A nanobody against a bacterial DUF7768 domain-containing protein

The surface that this nanobody covers on its target, a bacterial DUF7768 domain-containing protein, is mostly helical. Small alanines lie among larger nonpolar side chains, a tyrosine and several glutamates, with a loop and a strand completing the site.

Target sequence: MRKKVFICSPFRGDMEGNVRKAAAYSRMAVEEGHLPIAPHLLFPQFLNEGIEEERRLGIAMGMELLKGCDEVWVFGEATEGMAAEIAYATEQGKEIIFK

Starting nanobody: EVQLVESGGGLVQPGGSLRLSCAASGRTYRILMMAWYRQAPGKGRELVAGIVIEGFTYYADSVKGRFTISRDNAKNTLYLQMNSLRPEDTAVYYCAARARPRTVKTITVESLVRYWGQGTLVTVSS

Computed backbone of the complex, before any changes:
Amino acid sequence: MRKKVFICSPFRGDMEGNVRKAAAYSRMAVEEGHLPIAPHLLFPQFLNEGIEEERRLGIAMGMELLKGCDEVWVFGEATEGMAAEIAYATEQGKEIIFK
Amino acid sequence: EVQLVESGGGLVQPGGSLRLSCAASGRTYRILMMAWYRQAPGKGRELVAGIVIEGFTYYADSVKGRFTISRDNAKNTLYLQMNSLRPEDTAVYYCAARARPRTVKTITVESLVRYWGQGTLVTVSS
């Protein structure tokens, strides 16, 4: 089975640009033979970032996916949300790779 | 600097309840996550429950459904509500936090600072 790789990268701020970058980062994982998990590419299809309860749900579901991954790949300068993901990944004993 | 002070430990009978508190002080804006750990006599320290970003919580399998972690942001206080206590829950309970470094904007595993409280003893006994 393929290694599951959590894509940890910025989302808020320049959302359109950050989505484009996250897609590129996910492609990198595919090219290395891995299965990319990018919640910030998936959840906006059906969750509204502007609704606080839905934002919190997306964060919680993203953390659940992270727990199921083999590695975490971190791109760019860590935002507050990314820092929380890195801290959680550390507590779960995940291998974290800074790209 | 971040300082953590636990309270609320004590002696309780099996099936009883306790609520632990952990007051955080200092540069609390740096905190990214908080957690409760416990250490029973002769054993290593183990995760009990944690909370990252307001609202996301996680638990050790052994305490799911019995313990609830929560945080009061206004008071910078972490709580652990422990229900249906069992003798095997007897341990020193430690509050822990992970925080970003004071002066470094880049966050890496090596740059995260971990803080520990002094611990509070919980004894569950007939």

All structures here are computed, and effects on binding are estimated from the modelled interfaces, not measured. Numbering is sequential along each chain and follows no antibody scheme.

At the start, the binder's CDR1 and CDR2 loops lie against the helices, with CDR2 gathered around target Tyr88. CDR3 extends to target Phe98 and pairs its own Arg98 and Arg114 with target Glu91. Each variant is made from the working design, the best so far, and compared with it.

Consider Thr108Trp. The predicted affinity is lowered, and the mutation is dropped. Thr108 in CDR3 rests against target Phe98, whereas the tryptophan variant cannot be placed reliably on the target. The large ring may be a poor substitute for a small polar side chain.

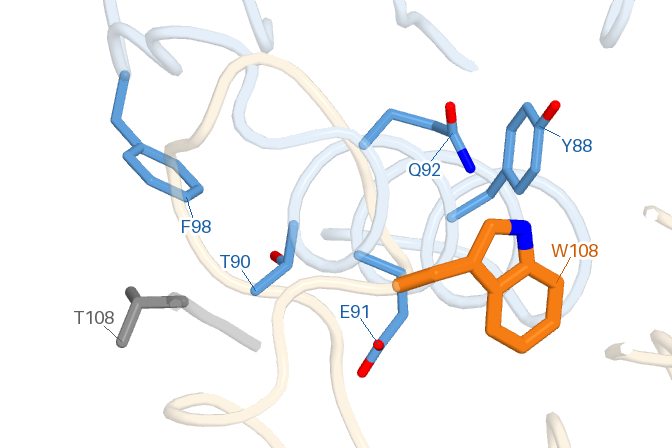
Thr108Trp laid onto the earlier pose near target Thr90 and Phe98, with the old side chain gray, the new one orange and target residues blue. The close-ups each come from a single predicted structure, whose polar contacts are dashed; the description keeps to bonds found in a majority of the models.

Predicted affinity after Arg100His + Leu112Glu is reduced, so neither is kept. In CDR3, Arg100 only grazes target Glu80, while Leu112 lies against target Ile86 and Ala87. The variant yields no dependable model. Burying a charge on that nonpolar patch is a plausible cost, although the two effects cannot be separated.

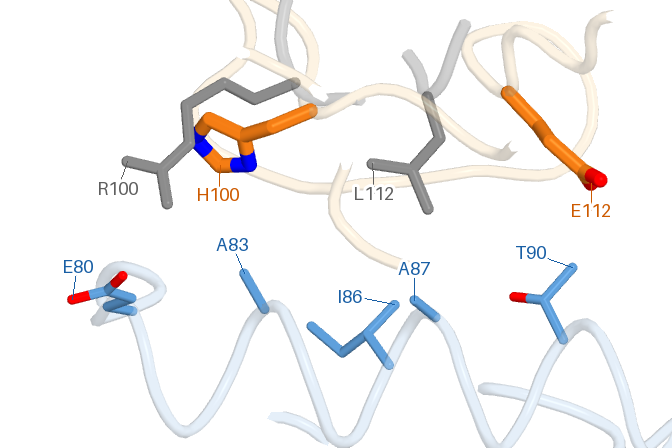
Leu112Glu and Arg100His beside target Glu80, Ile86 and Ala87.

Tyr58Asn + Leu112Tyr weakens predicted binding and is set aside. The first mutation removes a CDR2 ring from target Tyr88, and the second puts a bulkier side chain where leucine meets target Ile86 and Ala87. Lost packing or crowding could be responsible, but the new complex is too uncertain to tell.

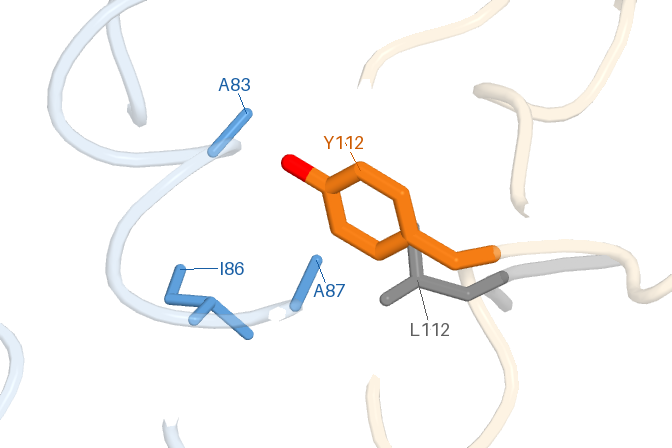
Leu112Tyr laid onto the earlier pose beside target Ala83, Ile86 and Ala87.

The computed consequence of Met33Leu + Phe56Tyr is greatly strengthened binding. Leu33 in CDR1 keeps methionine's contacts with target Ala87 and Glu91 and adds target Tyr88. Tyr56 in CDR2 retains target Ala60, Met63 and Tyr88 and also reaches Glu64, presumably through its hydroxyl. Binder Leu32 gains target Ala87 as well. Either mutation may supply the benefit, and both enter the working design.

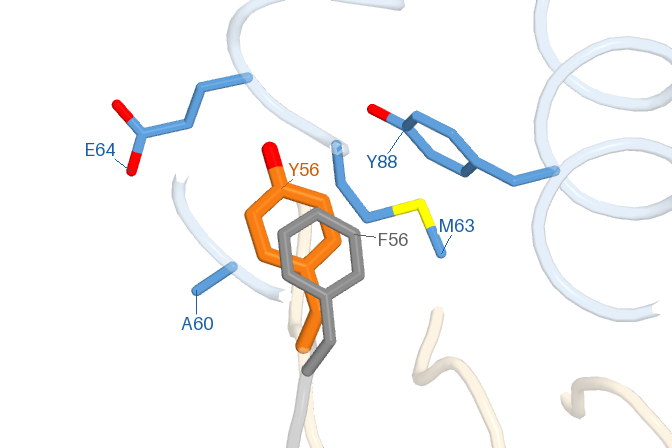
Phe56Tyr among target Ala60, Met63, Glu64 and Tyr88.

The Tyr58Val variant is predicted to be much the weaker binder and is discarded. Its placement on the target is unresolved. Valine is probably too short to replace the aromatic ring that lies against target Tyr88.

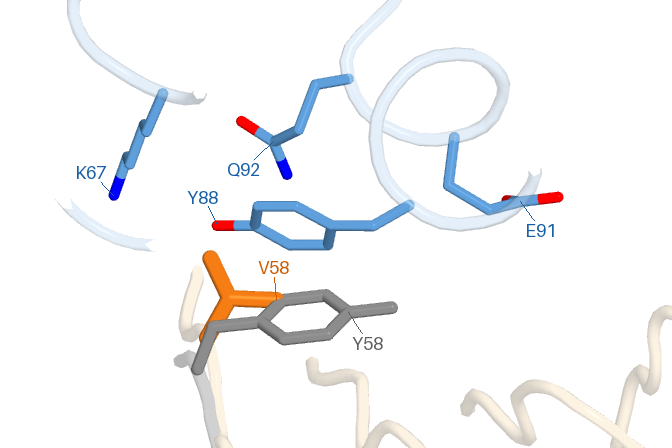
Tyr58Val near target Lys67, Tyr88, Glu91 and Gln92.

Judged against the working design, Arg98Gln + Val109Ala confers essentially no change in predicted binding and is not adopted. Gln98 replaces the salt bridge to target Glu91 with hydrogen bonds to that residue and to the backbone of target Ala87. Ala109 only brushes target Ile96, where valine packs. The new polar bonds may offset these losses.

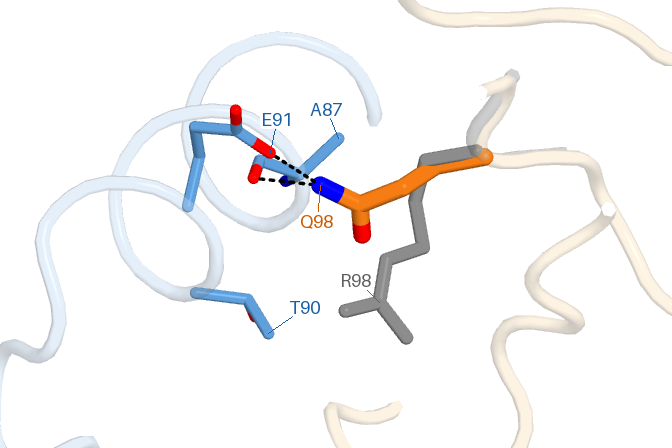
Arg98Gln beside target Ala87, Thr90 and Glu91.

Consider Tyr56Glu + Ile107Leu. Modelled affinity is sharply lowered, no reliable complex emerges, and the pair is rejected. Glutamate replaces a well-packed ring with a negative charge near target Glu64, while leucine reshapes a CDR3 contact with target Ala78, Ala83 and Ile86. The first seems chemically harsher, but neither is tested alone.

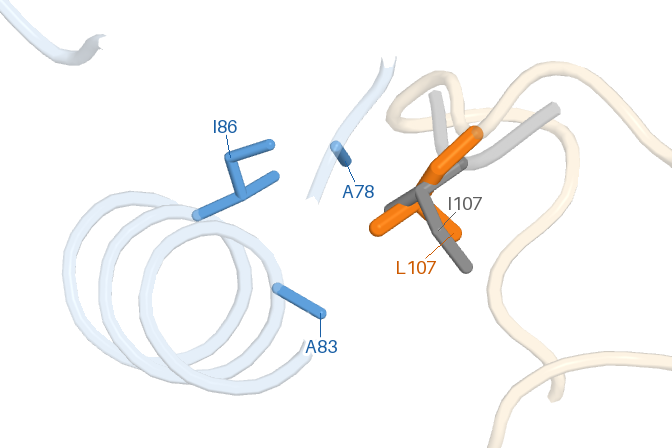
Ile107Leu against target Ala78, Ala83 and Ile86.

Predicted affinity after Glu54Asp is improved, and the mutation is carried forward. The shorter CDR2 side chain stays against target Ile59, and binder Val52 gains target Ala84. A backbone hydrogen bond to target Arg56 disappears, as does a salt bridge between binder Arg100 and target Glu80. Closer seating of the loop may outweigh these losses.

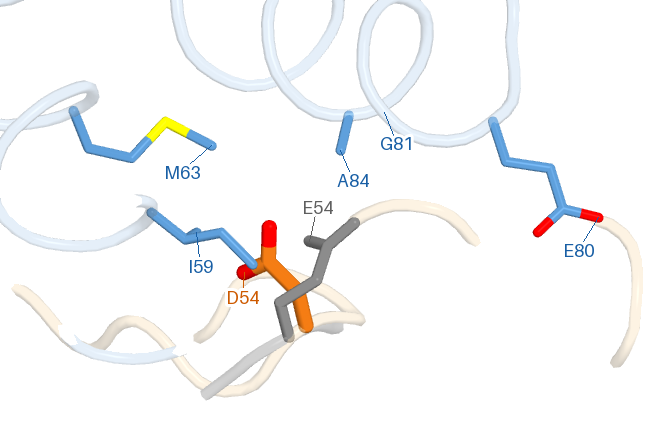
Glu54Asp near target Ile59, Met63 and Ala84.

Arg114His weakens binding in the prediction, so arginine stays. Its salt bridge with target Glu91 is lost, and histidine finds no lasting contact. Being shorter and mostly uncharged, histidine is probably ill suited to pair with the carboxylate from this position.

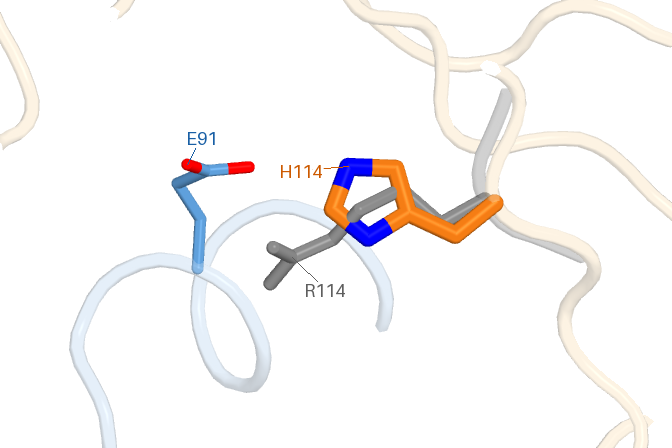
Arg114His and target Glu91.

The expected consequence of Leu33Val + Thr103Ser is preserved binding, and the working design stands. Val33 keeps target Ala87 and Glu91 but loses target Tyr88, suggesting that this particular contact is dispensable. Position 103 in CDR3 makes no consistent contact with either side chain.

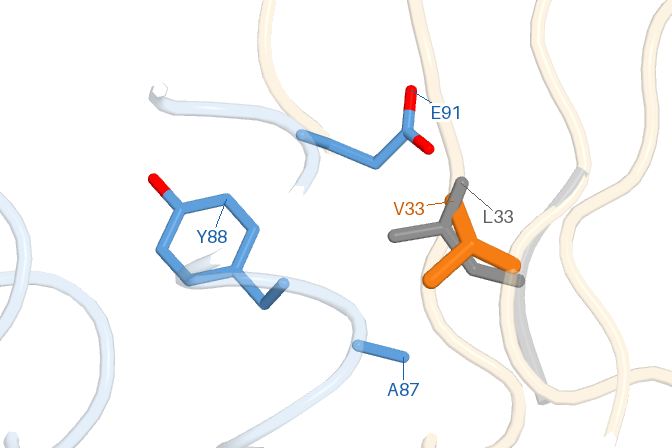
Leu33Val beside target Ala87, Tyr88 and Glu91.

The Leu33Ile + Arg100Lys variant is computed to be neither stronger nor weaker and is not retained. Isoleucine touches the same target residues as leucine. Lys100 forms a salt bridge with target Glu80, which arginine only skims, while binder Val52 loses target Ala84. An added charge pair need not bring a net gain.

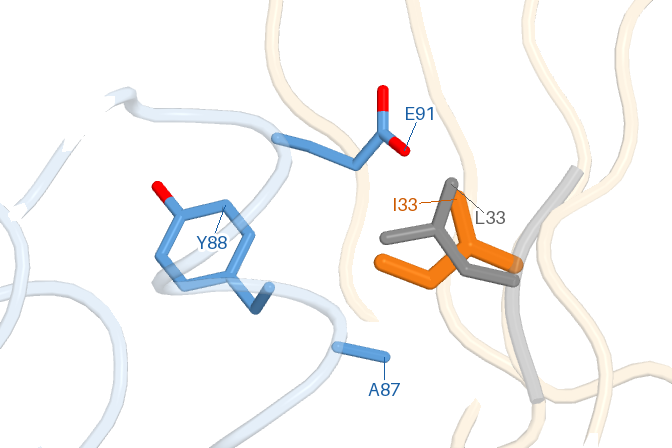
Leu33Ile beside target Ala87, Tyr88 and Glu91.

Judged against the working design, Arg98Asn confers greatly diminished predicted binding and is dropped. The salt bridge to target Glu91 gives way to glancing contacts, and binder Tyr56 loses target Glu64. Asparagine is one methylene shorter than glutamine and apparently cannot reach the same hydrogen-bond partners.

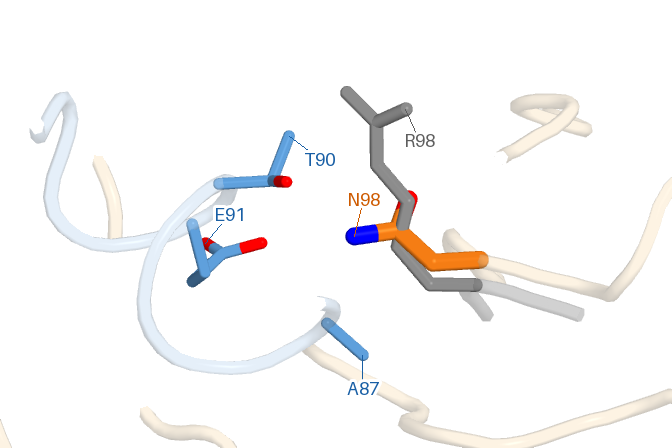
Arg98Asn beside target Ala87, Thr90 and Glu91.

Consider Tyr56Phe + Arg98His. Predicted affinity is lowered substantially, and neither is kept. Phe56 loses target Glu64, while His98 exchanges the salt bridge for a hydrogen bond to target Glu91 and packing against target Thr90 and Glu91. A hydrogen bond there seems no guarantee of success, though either mutation could carry the cost.

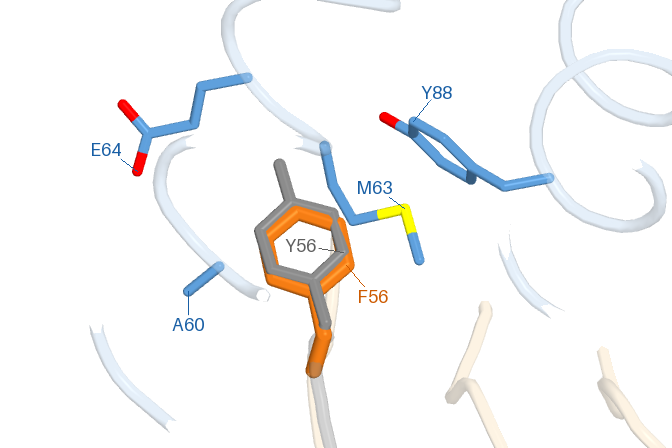
Tyr56Phe among target Ala60, Met63, Glu64 and Tyr88.

Modelled affinity after Tyr58Phe is improved, and phenylalanine joins the working design. Both rings lie against target Tyr88, so the hydroxyl appears unnecessary for that contact. The only other difference is that binder Tyr56 loses target Glu64, and the contacts do not explain the gain.

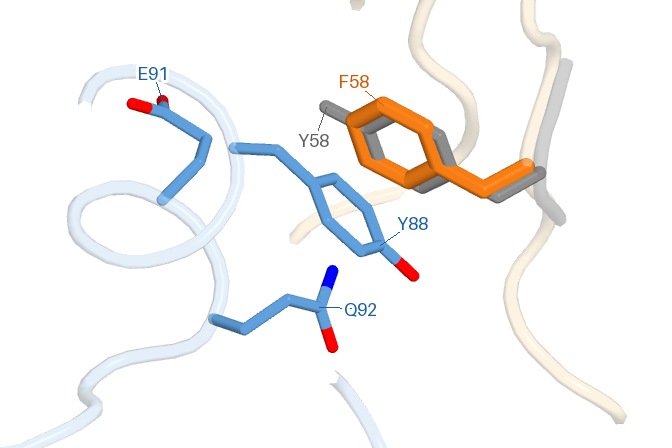
Tyr58Phe near target Tyr88, Glu91 and Gln92.

Val52Met + Thr108Ile severely weakens predicted binding and is rejected. Val52 in CDR2 fits against target Ala84 and Tyr88, and Thr108 against target Phe98. The variant has no trustworthy placement. Methionine may crowd the helix, or isoleucine may suit CDR3 less well than threonine.

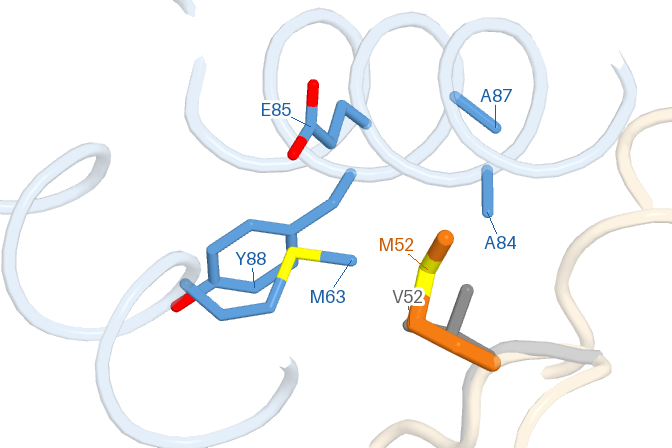
Val52Met laid onto the earlier pose near target Met63, Ala84 and Tyr88.

The predicted consequence of Asp54Asn + Arg100Val is strengthened binding, and both are carried forward. Asn54 keeps target Ile59 and adds Ala84, while Val100 gives up arginine's faint contacts with target Glu80 and Ala83. Binder Val52, Ile53 and Leu112 gain target Met63, Ala84 and Thr90 respectively, although Thr108 loosens from target Phe98. Removing the charges may let the loops settle against the helices, but the credit cannot be divided.

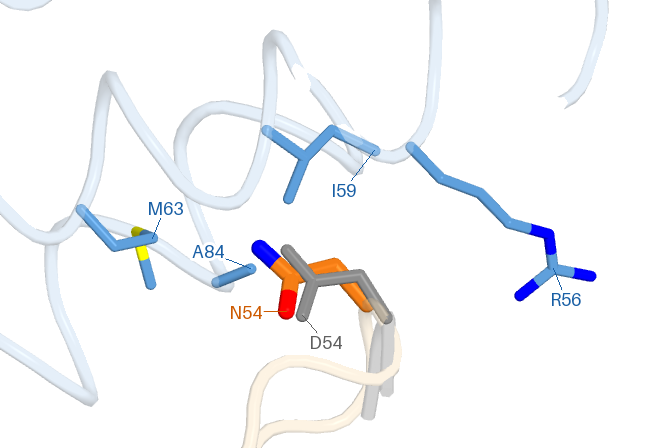
Asp54Asn near target Arg56, Ile59, Met63 and Ala84.

The Tyr56Lys variant is modelled as a far weaker binder, with no well-defined complex, so tyrosine remains. A flexible, charged chain probably cannot reproduce the broad packing of the ring against target Ala60, Met63 and Tyr88.

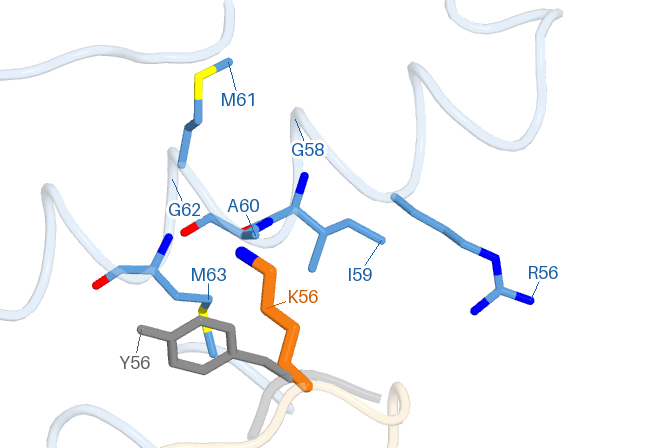
Tyr56Lys laid onto the earlier pose near target Ile59, Ala60 and Met63.

Judged against the working design, Phe58Tyr + Val100Ile confers no appreciable change in computed binding and is not adopted. Either ring meets target Tyr88, and neither residue at position 100 holds a contact. The earlier advantage of phenylalanine may depend on context or be masked by the second mutation.

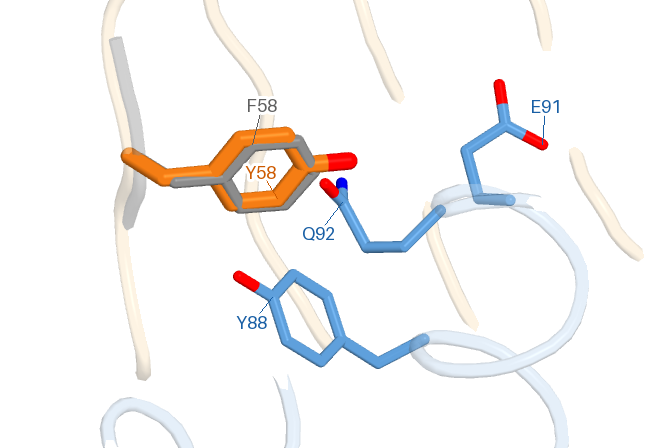
Phe58Tyr near target Tyr88, Glu91 and Gln92.

Consider Thr108Val. Predicted affinity is greatly lowered, the placement becomes uncertain, and threonine stays. Thr108 now only grazes target Phe98, so direct contact does not explain the loss. Valine has nearly the same shape but lacks the hydroxyl, which may help to maintain the conformation of CDR3.

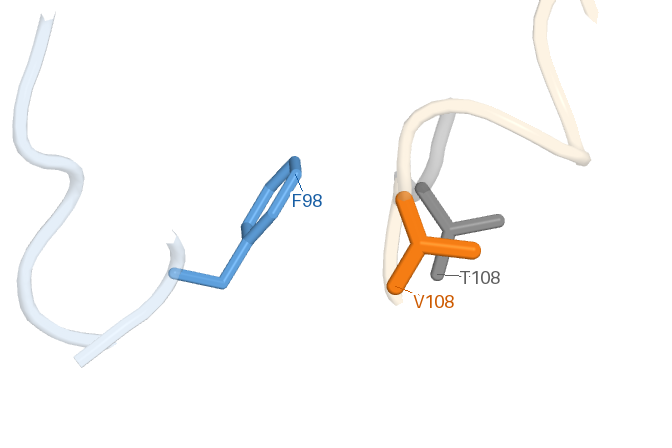
Thr108Val laid onto the earlier pose beside target Phe98.

The best design of the series carries Met33Leu + Glu54Asn + Phe56Tyr + Tyr58Phe + Arg100Val. Its interface is modelled with confidence, and its predicted binding is far better than that of the starting nanobody.

Final sequence: EVQLVESGGGLVQPGGSLRLSCAASGRTYRILLMAWYRQAPGKGRELVAGIVINGYTFYADSVKGRFTISRDNAKNTLYLQMNSLRPEDTAVYYCAARAVPRTVKTITVESLVRYWGQGTLVTVSS

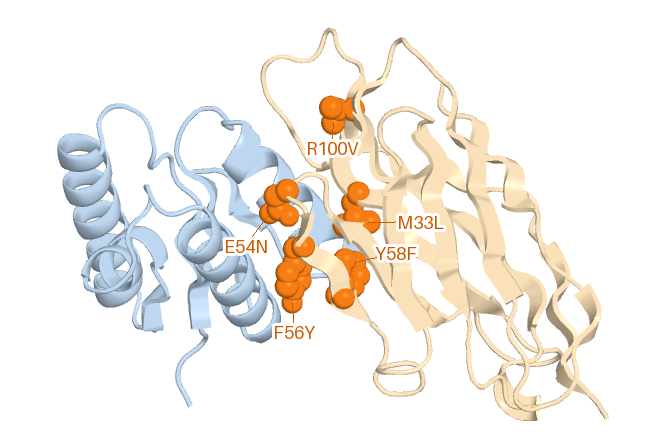
The final complex, with the target pale blue, the binder pale orange and side chains that differ from the start as orange spheres.

On this target, the predictions favor a binder that packs closely against the helices and supplies polar partners for target Glu91. The packing calls for aromatic rings at binder positions 56 and 58, around target Met63 and Tyr88, and an aliphatic residue at 33, where leucine, isoleucine and valine all appear acceptable. The best design also keeps Val52, Ile107 and Leu112 on the nonpolar surface, with neutral Asn54 and Val100 adopted as a pair. For target Glu91, the predictions favor arginine at binder positions 98 and 114, with glutamine a possible alternative at 98.

They disfavor a charged residue at binder position 56, a small one at 58, asparagine at 98 and histidine at 114. Larger or charged replacements at 112 and methionine at 52 also fare poorly, though only paired mutations test them. Thr108 is best left in place despite its marginal contact, since every variant that replaces it is predicted to bind less well.